User: The target is an HTH Mu-type domain-containing protein from Enterobacterales.

Target sequence: MKKEWYTAMELTGVGELPRSPQGVNARAKREEWLRQKRTGVQGRAIEYHYSCFPESTLTVLELNETSPEYQVQKQDPLSIWVSAFNLLTEEEKEVITEVILRDGIRSFLEKITAT

Starting binder sequence: SPEEQREFERMMRAGRRLLRELERERDPEEQIGIAQDILILLASLAERAPGSPENARRFARLARRSLFAFFRLASQ

A model of the two together, with the target as the first chain:
Amino acid sequence: MKKEWYTAMELTGVGELPRSPQGVNARAKREEWLRQKRTGVQGRAIEYHYSCFPESTLTVLELNETSPEYQVQKQDPLSIWVSAFNLLTEEEKEVITEVILRDGIRSFLEKITAT
Amino acid sequence: SPEEQREFERMMRAGRRLLRELERERDPEEQIGIAQDILILLASLAERAPGSPENARRFARLARRSLFAFFRLASQ
Repeated sequence: MKKEWYTAMELTGVGELPRSPQGVNARAKREEWLRQKRTGVQGRAIEYHYSCFPESTLTVLELNETSPEYQVQKQDPLSIWVSAFNLLTEEEKEVITEVILRDGIRSFLEKITAT
Repeated sequence: SPEEQREFERMMRAGRRLLRELERERDPEEQIGIAQDILILLASLAERAPGSPENARRFARLARRSLFAFFRLASQ
């Protein structure tokens, strides 16, 4: 990773981190993240060092540096599902399709909503 | 290689963690954000899984769980 310091805005919703800047700041305070103040650019932004971030957050940040096209695409839930399905081998696709066809759409929906 | 296996393990752990976060999240827009992160991880894992039958089975299990979760989001 080339970039080492991130603002709460940049970390919002990355991996397991909270989906608001305020939530990121609260976690950073609770866990005593390394931080610095940057001056001269739109006032004084607090930045956090990546060494303190959860593993899931670091993993997503690394992937975003190597695969930025996913970051700019808007996706709705159906598009996300189709994209994930298309990652599978043809054999895996057939297994998933057979489960859906055999169990029926109603039975399938009941299984995924029971949690 | 051992280094590749450690990287695969880190990505698998991240994926499982994000699925738990997706299950806890109730806001549809936040759910979509988490799902996009999972999709990115699945794409990277798919490139790495073919080197080992065990890793391929673990990837397929994570991908199946993810597909069920994404389908639930799409049906809301």

Expert: Every structure and every shift in binding described here is a computed prediction, not a measurement.

User: The first trial changes the binder from L to N at position 18, in helix 1, where leucine rests against the target's G15, E16 and S56. What is your verdict: a help, a hindrance, or neither?

Expert: A predicted hindrance, so the starting design remains the current lead. The variant has no reliable bound arrangement. Polar asparagine probably covers this patch less well than leucine.

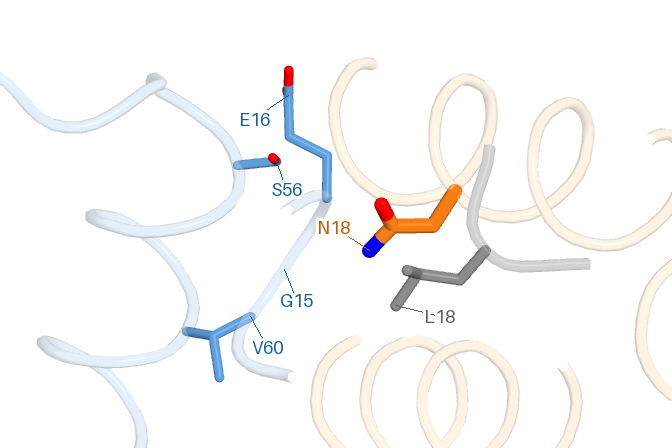
L to N at position 18, with the old side chain gray, the new one orange, and target residues G15, E16, S56 and V60 blue. Dashes in these pictures mark polar contacts in a single prediction; the text follows the consensus of the predictions, so the two can differ.

User: The binder's L39, in helix 2, touches the target's I80, S83 and A84. Does L to P at position 39 strengthen the binder's hold?

Expert: No, predicted binding gets weaker, and leucine stays. The variant's placement is uncertain. Proline lacks the backbone hydrogen needed for helical hydrogen bonding, so it may distort the helix as well as remove leucine's nonpolar bulk.

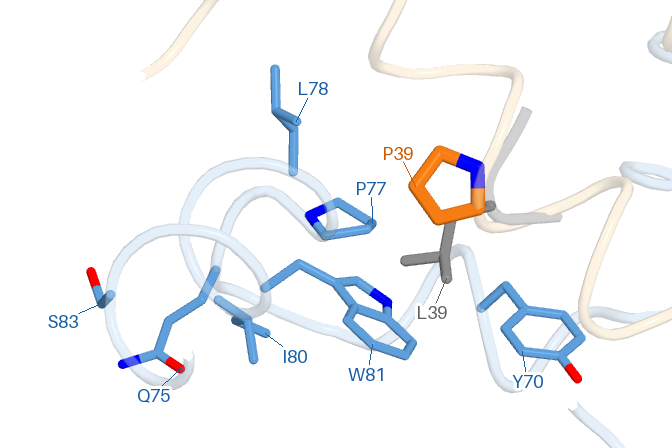
L to P at position 39, with target residues including I80, W81 and S83.

User: Can A to N at position 43 be regarded as beneficial? This helix 2 alanine meets the target's Y70 and L87.

Expert: Yes, it is predicted to be beneficial, and this variant becomes the current lead. Asparagine still lies against target L87 but no longer against Y70. No new hydrogen bond appears, so the contacts do not explain the gain.

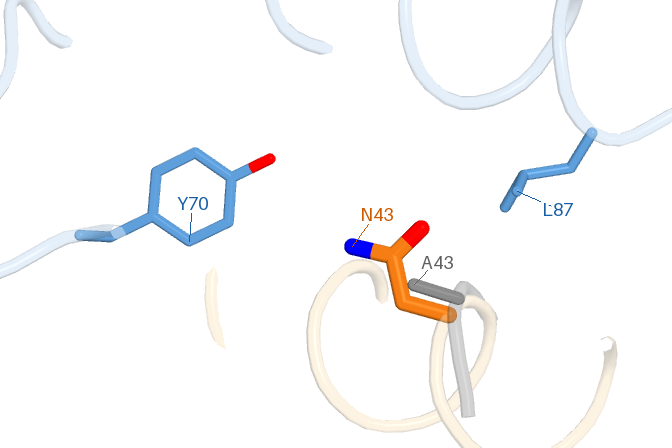
A to N at position 43, beside target Y70 and L87.

User: The binder's I34, also in helix 2, leans on the target's R19. Is I to L at position 34 a help, a hindrance, or neither?

Expert: A help in the predictions, and it joins N43 in the current lead. Leucine only grazes target G15 and R19. With so little contact, the benefit may come from leucine suiting a helix better than isoleucine, which branches next to the backbone.

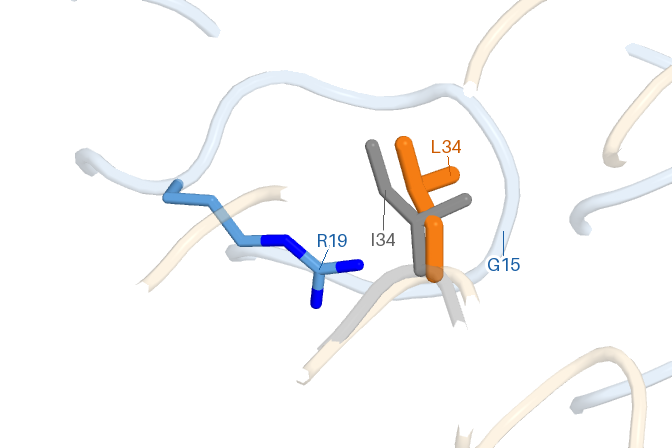
I to L at position 34, near target G15 and R19.

User: Does R to P at position 48 strengthen binding? This helix 2 arginine just brushes the target's Y70.

Expert: No, modelled binding gets far weaker, and the change is dropped. Proline makes no consistent target contact. Elsewhere, binder M11 loses target L63, while target Y70 loses both its contact with binder I40 and its hydrogen bond from binder E47. Proline probably disturbs the helix, displacing residues well beyond itself.

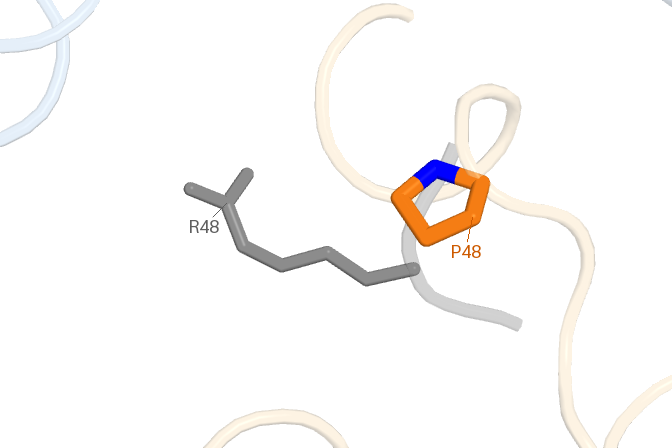
R to P at position 48, with the old binder laid onto the new pose and no target residue near enough to draw.

User: In helix 3, the binder's L73 sits against the target's P77. Can L to A at position 73 be considered beneficial?

Expert: No, it is predicted to be highly detrimental, so leucine stays. Alanine has no lasting contact with the target. Binder Q36 and I40 also lose target V72, although Q36 gains a hydrogen bond to the backbone of target K74. A methyl group seems too short to cover the proline ring.

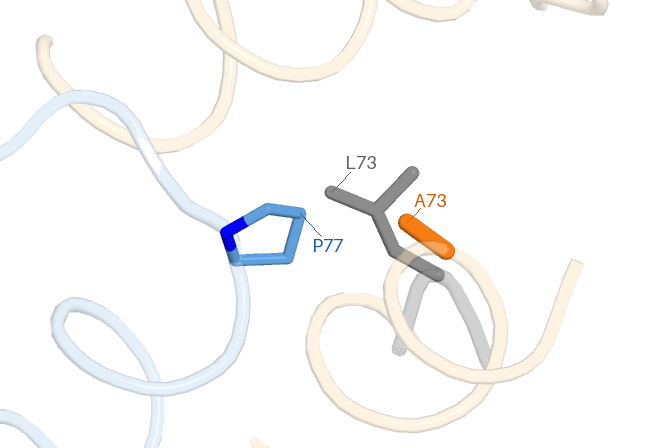
L to A at position 73, with target P77.

User: The binder's A35, in helix 2, touches the target's I80. What is your verdict on A to F at position 35?

Expert: A large predicted hindrance, and it is not kept. Phenylalanine still meets target I80, but binder I32 loses target P77, and binder L67 loses target F85 and its backbone hydrogen bond to target W81. The ring probably wedges apart surfaces that alanine lets sit close.

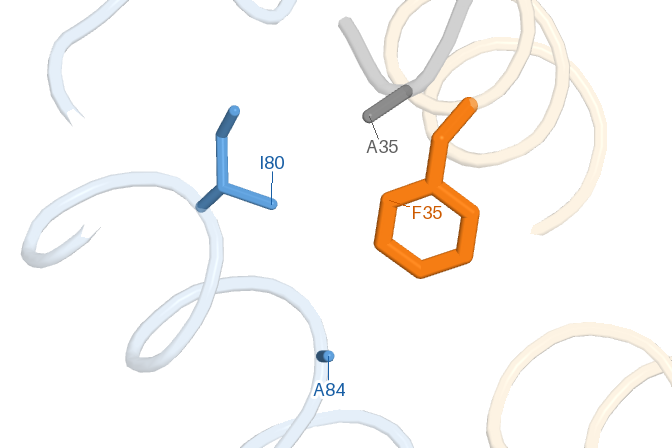
A to F at position 35, beside target I80 and A84.

User: Does F to L at position 70 tighten the binder's hold? This helix 3 ring nestles against the target's I80, W81 and A84.

Expert: No, computed binding gets much weaker, and phenylalanine stays. No dependable pose emerges. Leucine is also hydrophobic, so the patch likely needs the size or flat face of an aromatic ring beside the target's tryptophan.

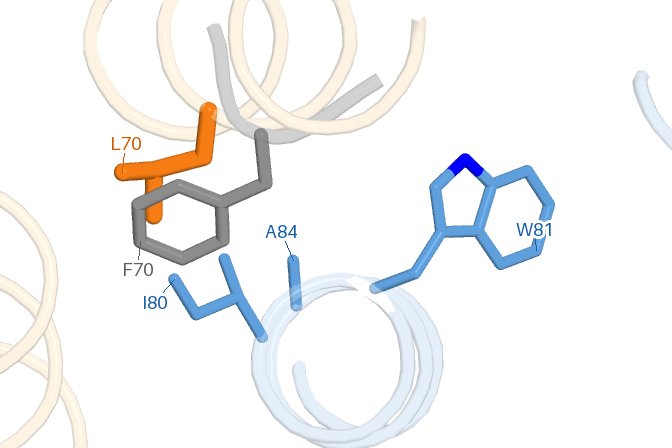
F to L at position 70, with target I80, W81 and A84.

User: In the current lead, Q36 of helix 2 contacts the target's V72. Can Q to M at position 36 be regarded as beneficial?

Expert: No, the prediction is strongly detrimental, and glutamine remains. The variant cannot be placed with confidence. Methionine is similar in size but lacks the amide, which may suit the exposed backbone of this target loop. The hydrogen bond to target K74 in the variant with alanine at binder position 73 fits that reading.

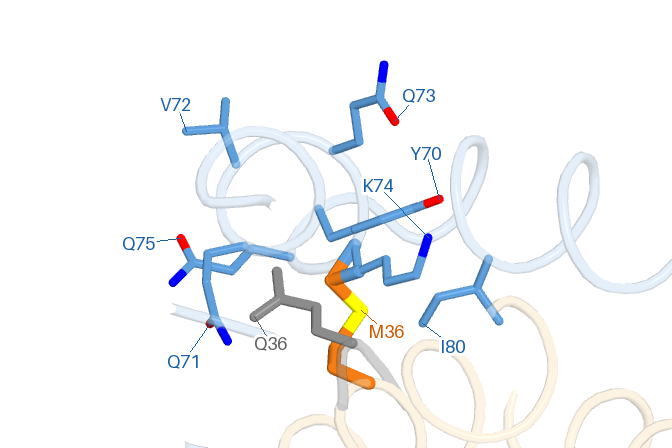
Q to M at position 36, alongside target Y70 through Q75 and I80.

User: Back at the binder's L73, which touches target P77, is L to F at position 73 a help, a hindrance, or neither?

Expert: A major hindrance to predicted binding, so leucine stays again. Phenylalanine reaches target P77, but binder I32 loses that same residue and binder I40 loses target Y70. Since alanine also fares badly, the site seems to need a side chain long enough to reach without crowding its neighbours.

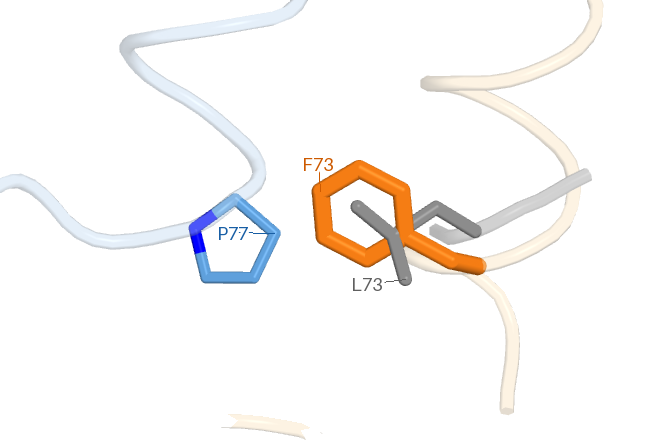
L to F at position 73, next to target P77.

User: The binder's R17, in helix 1, lies against the target's E16 and forms a salt bridge with it. Does R to Q at position 17 strengthen binding?

Expert: No, binding is expected to be far weaker, and arginine is retained. Glutamine only skims target E16. It is shorter and neutral, so the lost charge pairing is the likely cause.

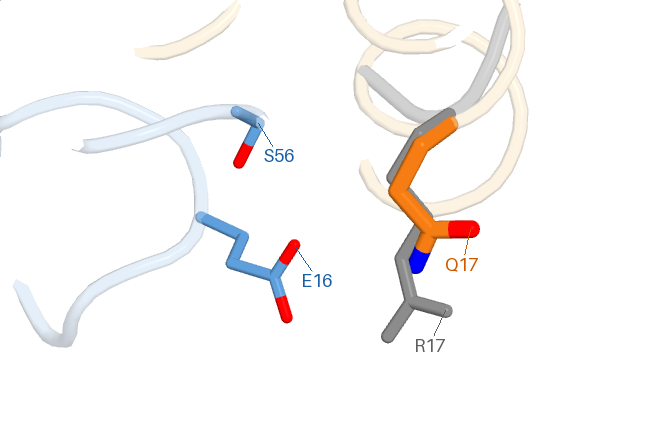
R to Q at position 17, with target E16 and S56.

User: Can A to Y at position 14 be counted as beneficial? This helix 1 alanine sits against the target's S56 and T59.

Expert: No, it is modelled as very detrimental and is set aside. There is no trustworthy pose to inspect, but the two helices probably approach too closely here to admit a tyrosine ring.

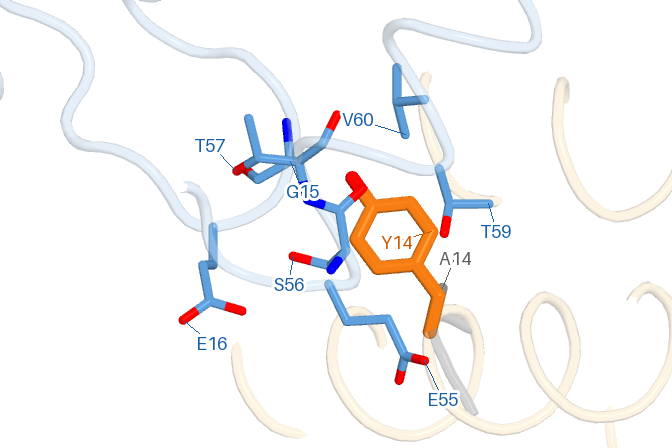
A to Y at position 14, with the variant laid onto the earlier design's pose near target residues including S56, T59 and V60.

User: The binder's L39 now touches the target's V72 as well as I80, S83 and A84. How do you judge L to A at position 39?

Expert: A large hindrance in the predictions, leaving the current lead as it is. The bound arrangement is again uncertain. Alanine suits helices, so unlike proline it points to the side chain itself: this hollow probably needs filling.

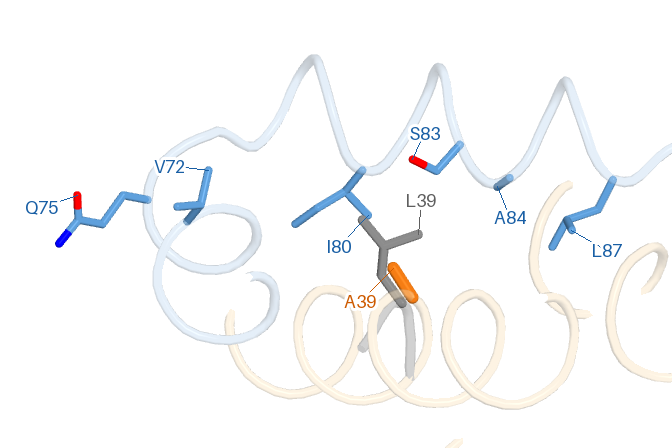
L to A at position 39, among target residues including V72, I80, S83 and A84.

User: Does S to R at position 75 strengthen the hold? This helix 3 serine makes only faint contact with the target's L109.

Expert: No, predicted binding gets weaker, so serine stays. Arginine lands near the target's R106, and binder I40 loses target V72. Repulsion between the two positive charges is a plausible reason.

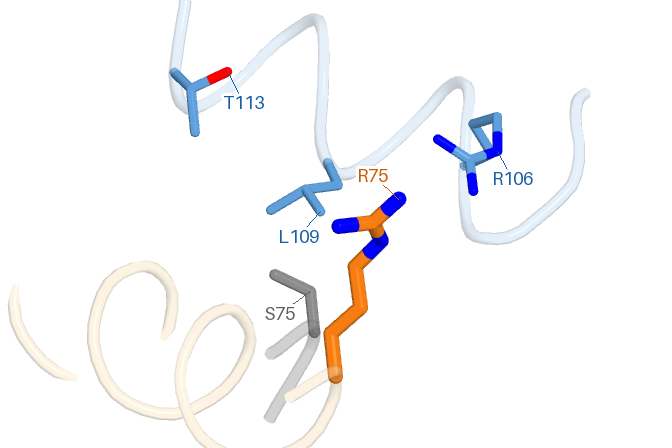
S to R at position 75, near target R106, L109 and T113.

User: The binder's S44, in helix 2, presses against the target's L63 and Y70. Can S to G at position 44 be regarded as beneficial?

Expert: Yes, the predicted benefit is large, and G44 joins L34 and N43 in the current lead. Glycine scarcely meets target Y70. However, binder I32 gains target Q75, binder L41 gains target V60, and binder Q36 hydrogen bonds to the backbone of target K74. Binder E21 also moves away from the like-charged target E16. In exchange, binder R10 loses a hydrogen bond to target T59, and binder I40 loses target V72. Glycine usually destabilizes helices, but removing the side chain may let this one settle more snugly.

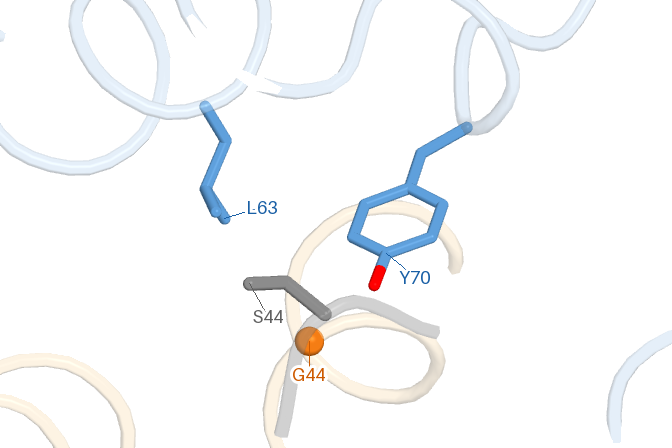
S to G at position 44, beside target L63 and Y70.

User: The binder's I40, in helix 2, now contacts the target's L63, Y70 and Q71. Is I to V at position 40 a help, a hindrance, or neither?

Expert: Neither, really, in the predictions, so isoleucine stays. Valine keeps target L63 and Y70 but gives up Q71, suggesting that the extra reach adds little.

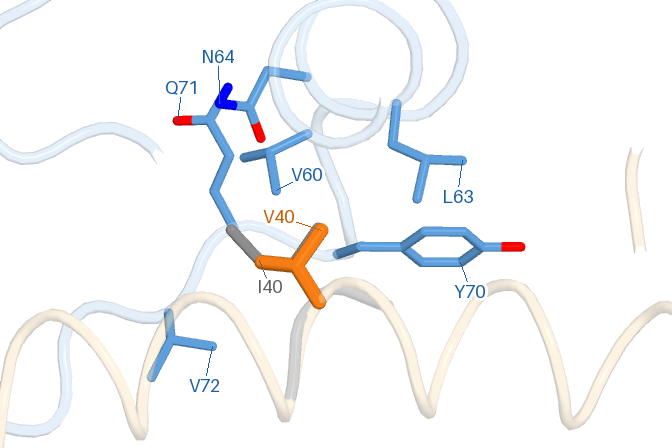
I to V at position 40, with target residues including L63, Y70 and Q71.

User: Does R to D at position 10 strengthen binding? This helix 1 arginine now only brushes the target's E55, T59 and E62.

Expert: No, computed binding gets weaker, and the change is dropped. Aspartate puts a negative charge near target E55, and the salt bridge between binder E30 and target R19 disappears. Charge probably matters along this acidic stretch even where contact is light.

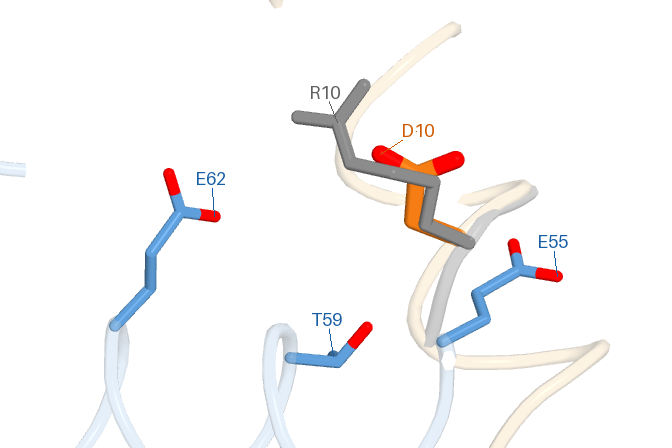
R to D at position 10, near target E55, T59 and E62.

User: Can L to Y at position 39 be considered beneficial? The binder's leucine still rests among target V72, I80, S83 and A84.

Expert: No, it is predicted to be inconsequential, and leucine remains. Tyrosine gives up target I80, keeps the others and adds Y70, Q71 and L87. Binder E30 gains a hydrogen bond to the backbone of target R19, and binder Q36 trades its bond to target K74 for contact with Q75. Binder I32 and A46 lose target Q75 and L87, respectively. Gains and losses appear to cancel, and the site seems to accept extra bulk more readily than its removal.

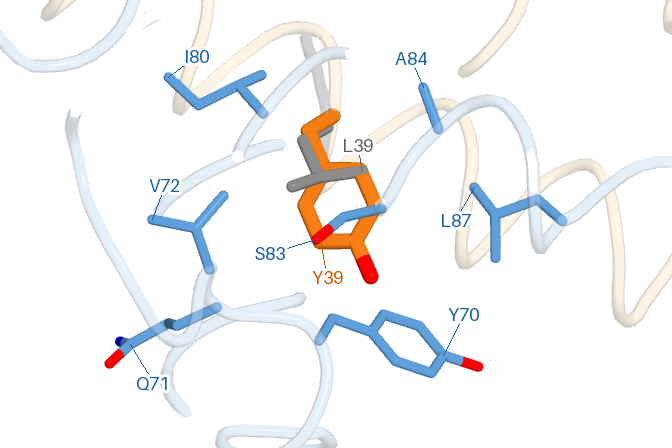
L to Y at position 39, among target residues including Y70, V72, I80 and L87.

User: Which design is best overall?

Expert: The one carrying I to L at position 34, A to N at position 43 and S to G at position 44. Its predicted binding is far better than the starting design's, and its interface is modelled with confidence.

Final binder sequence: SPEEQREFERMMRAGRRLLRELERERDPEEQIGLAQDILILLNGLAERAPGSPENARRFARLARRSLFAFFRLASQ

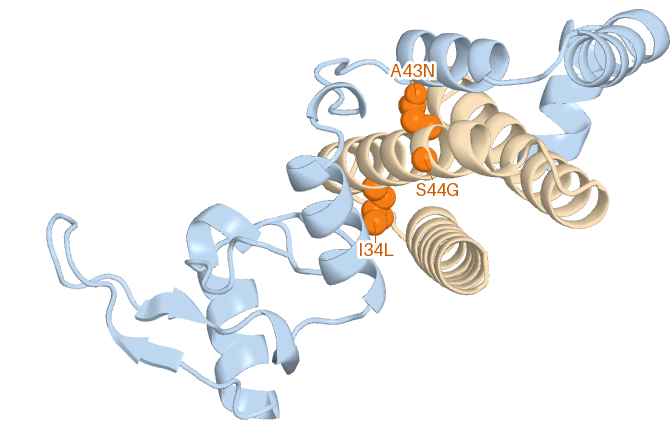
The whole final complex, with the target pale blue, the binder pale orange and the side chains that differ from the start as orange spheres.

User: What does this target want from a binder?

Expert: The predictions favor a closely fitted hydrophobic core against the target's P77, I80, W81 and A84. In the binder, that means an aromatic ring at position 70, a medium-sized leucine at 73, and a substantial side chain, leucine or tyrosine, at 39. Either isoleucine or valine serves at 40. Binder L67, F68 and F71 extend the nonpolar surface toward target F85, F108 and I112, though no trial tests them.

Where the surfaces come close, the predictions favor small binder residues: alanine at 14 and 35, and especially glycine at 44. They also prefer glutamine at 36 beside the target's loop and, for less clear reasons, leucine at 34 and asparagine at 43. Binder R17 should keep its pairing with target E16, one of the modelled salt bridges alongside binder R13 with target E55 and binder E30 with target R19.

They disfavor proline within helix 2, large rings at binder positions 14, 35 and 73, and trimming 39 or 73 to alanine. Like charges facing each other are also best avoided, as with aspartate at 10 near target E55 or arginine at 75 near target R106.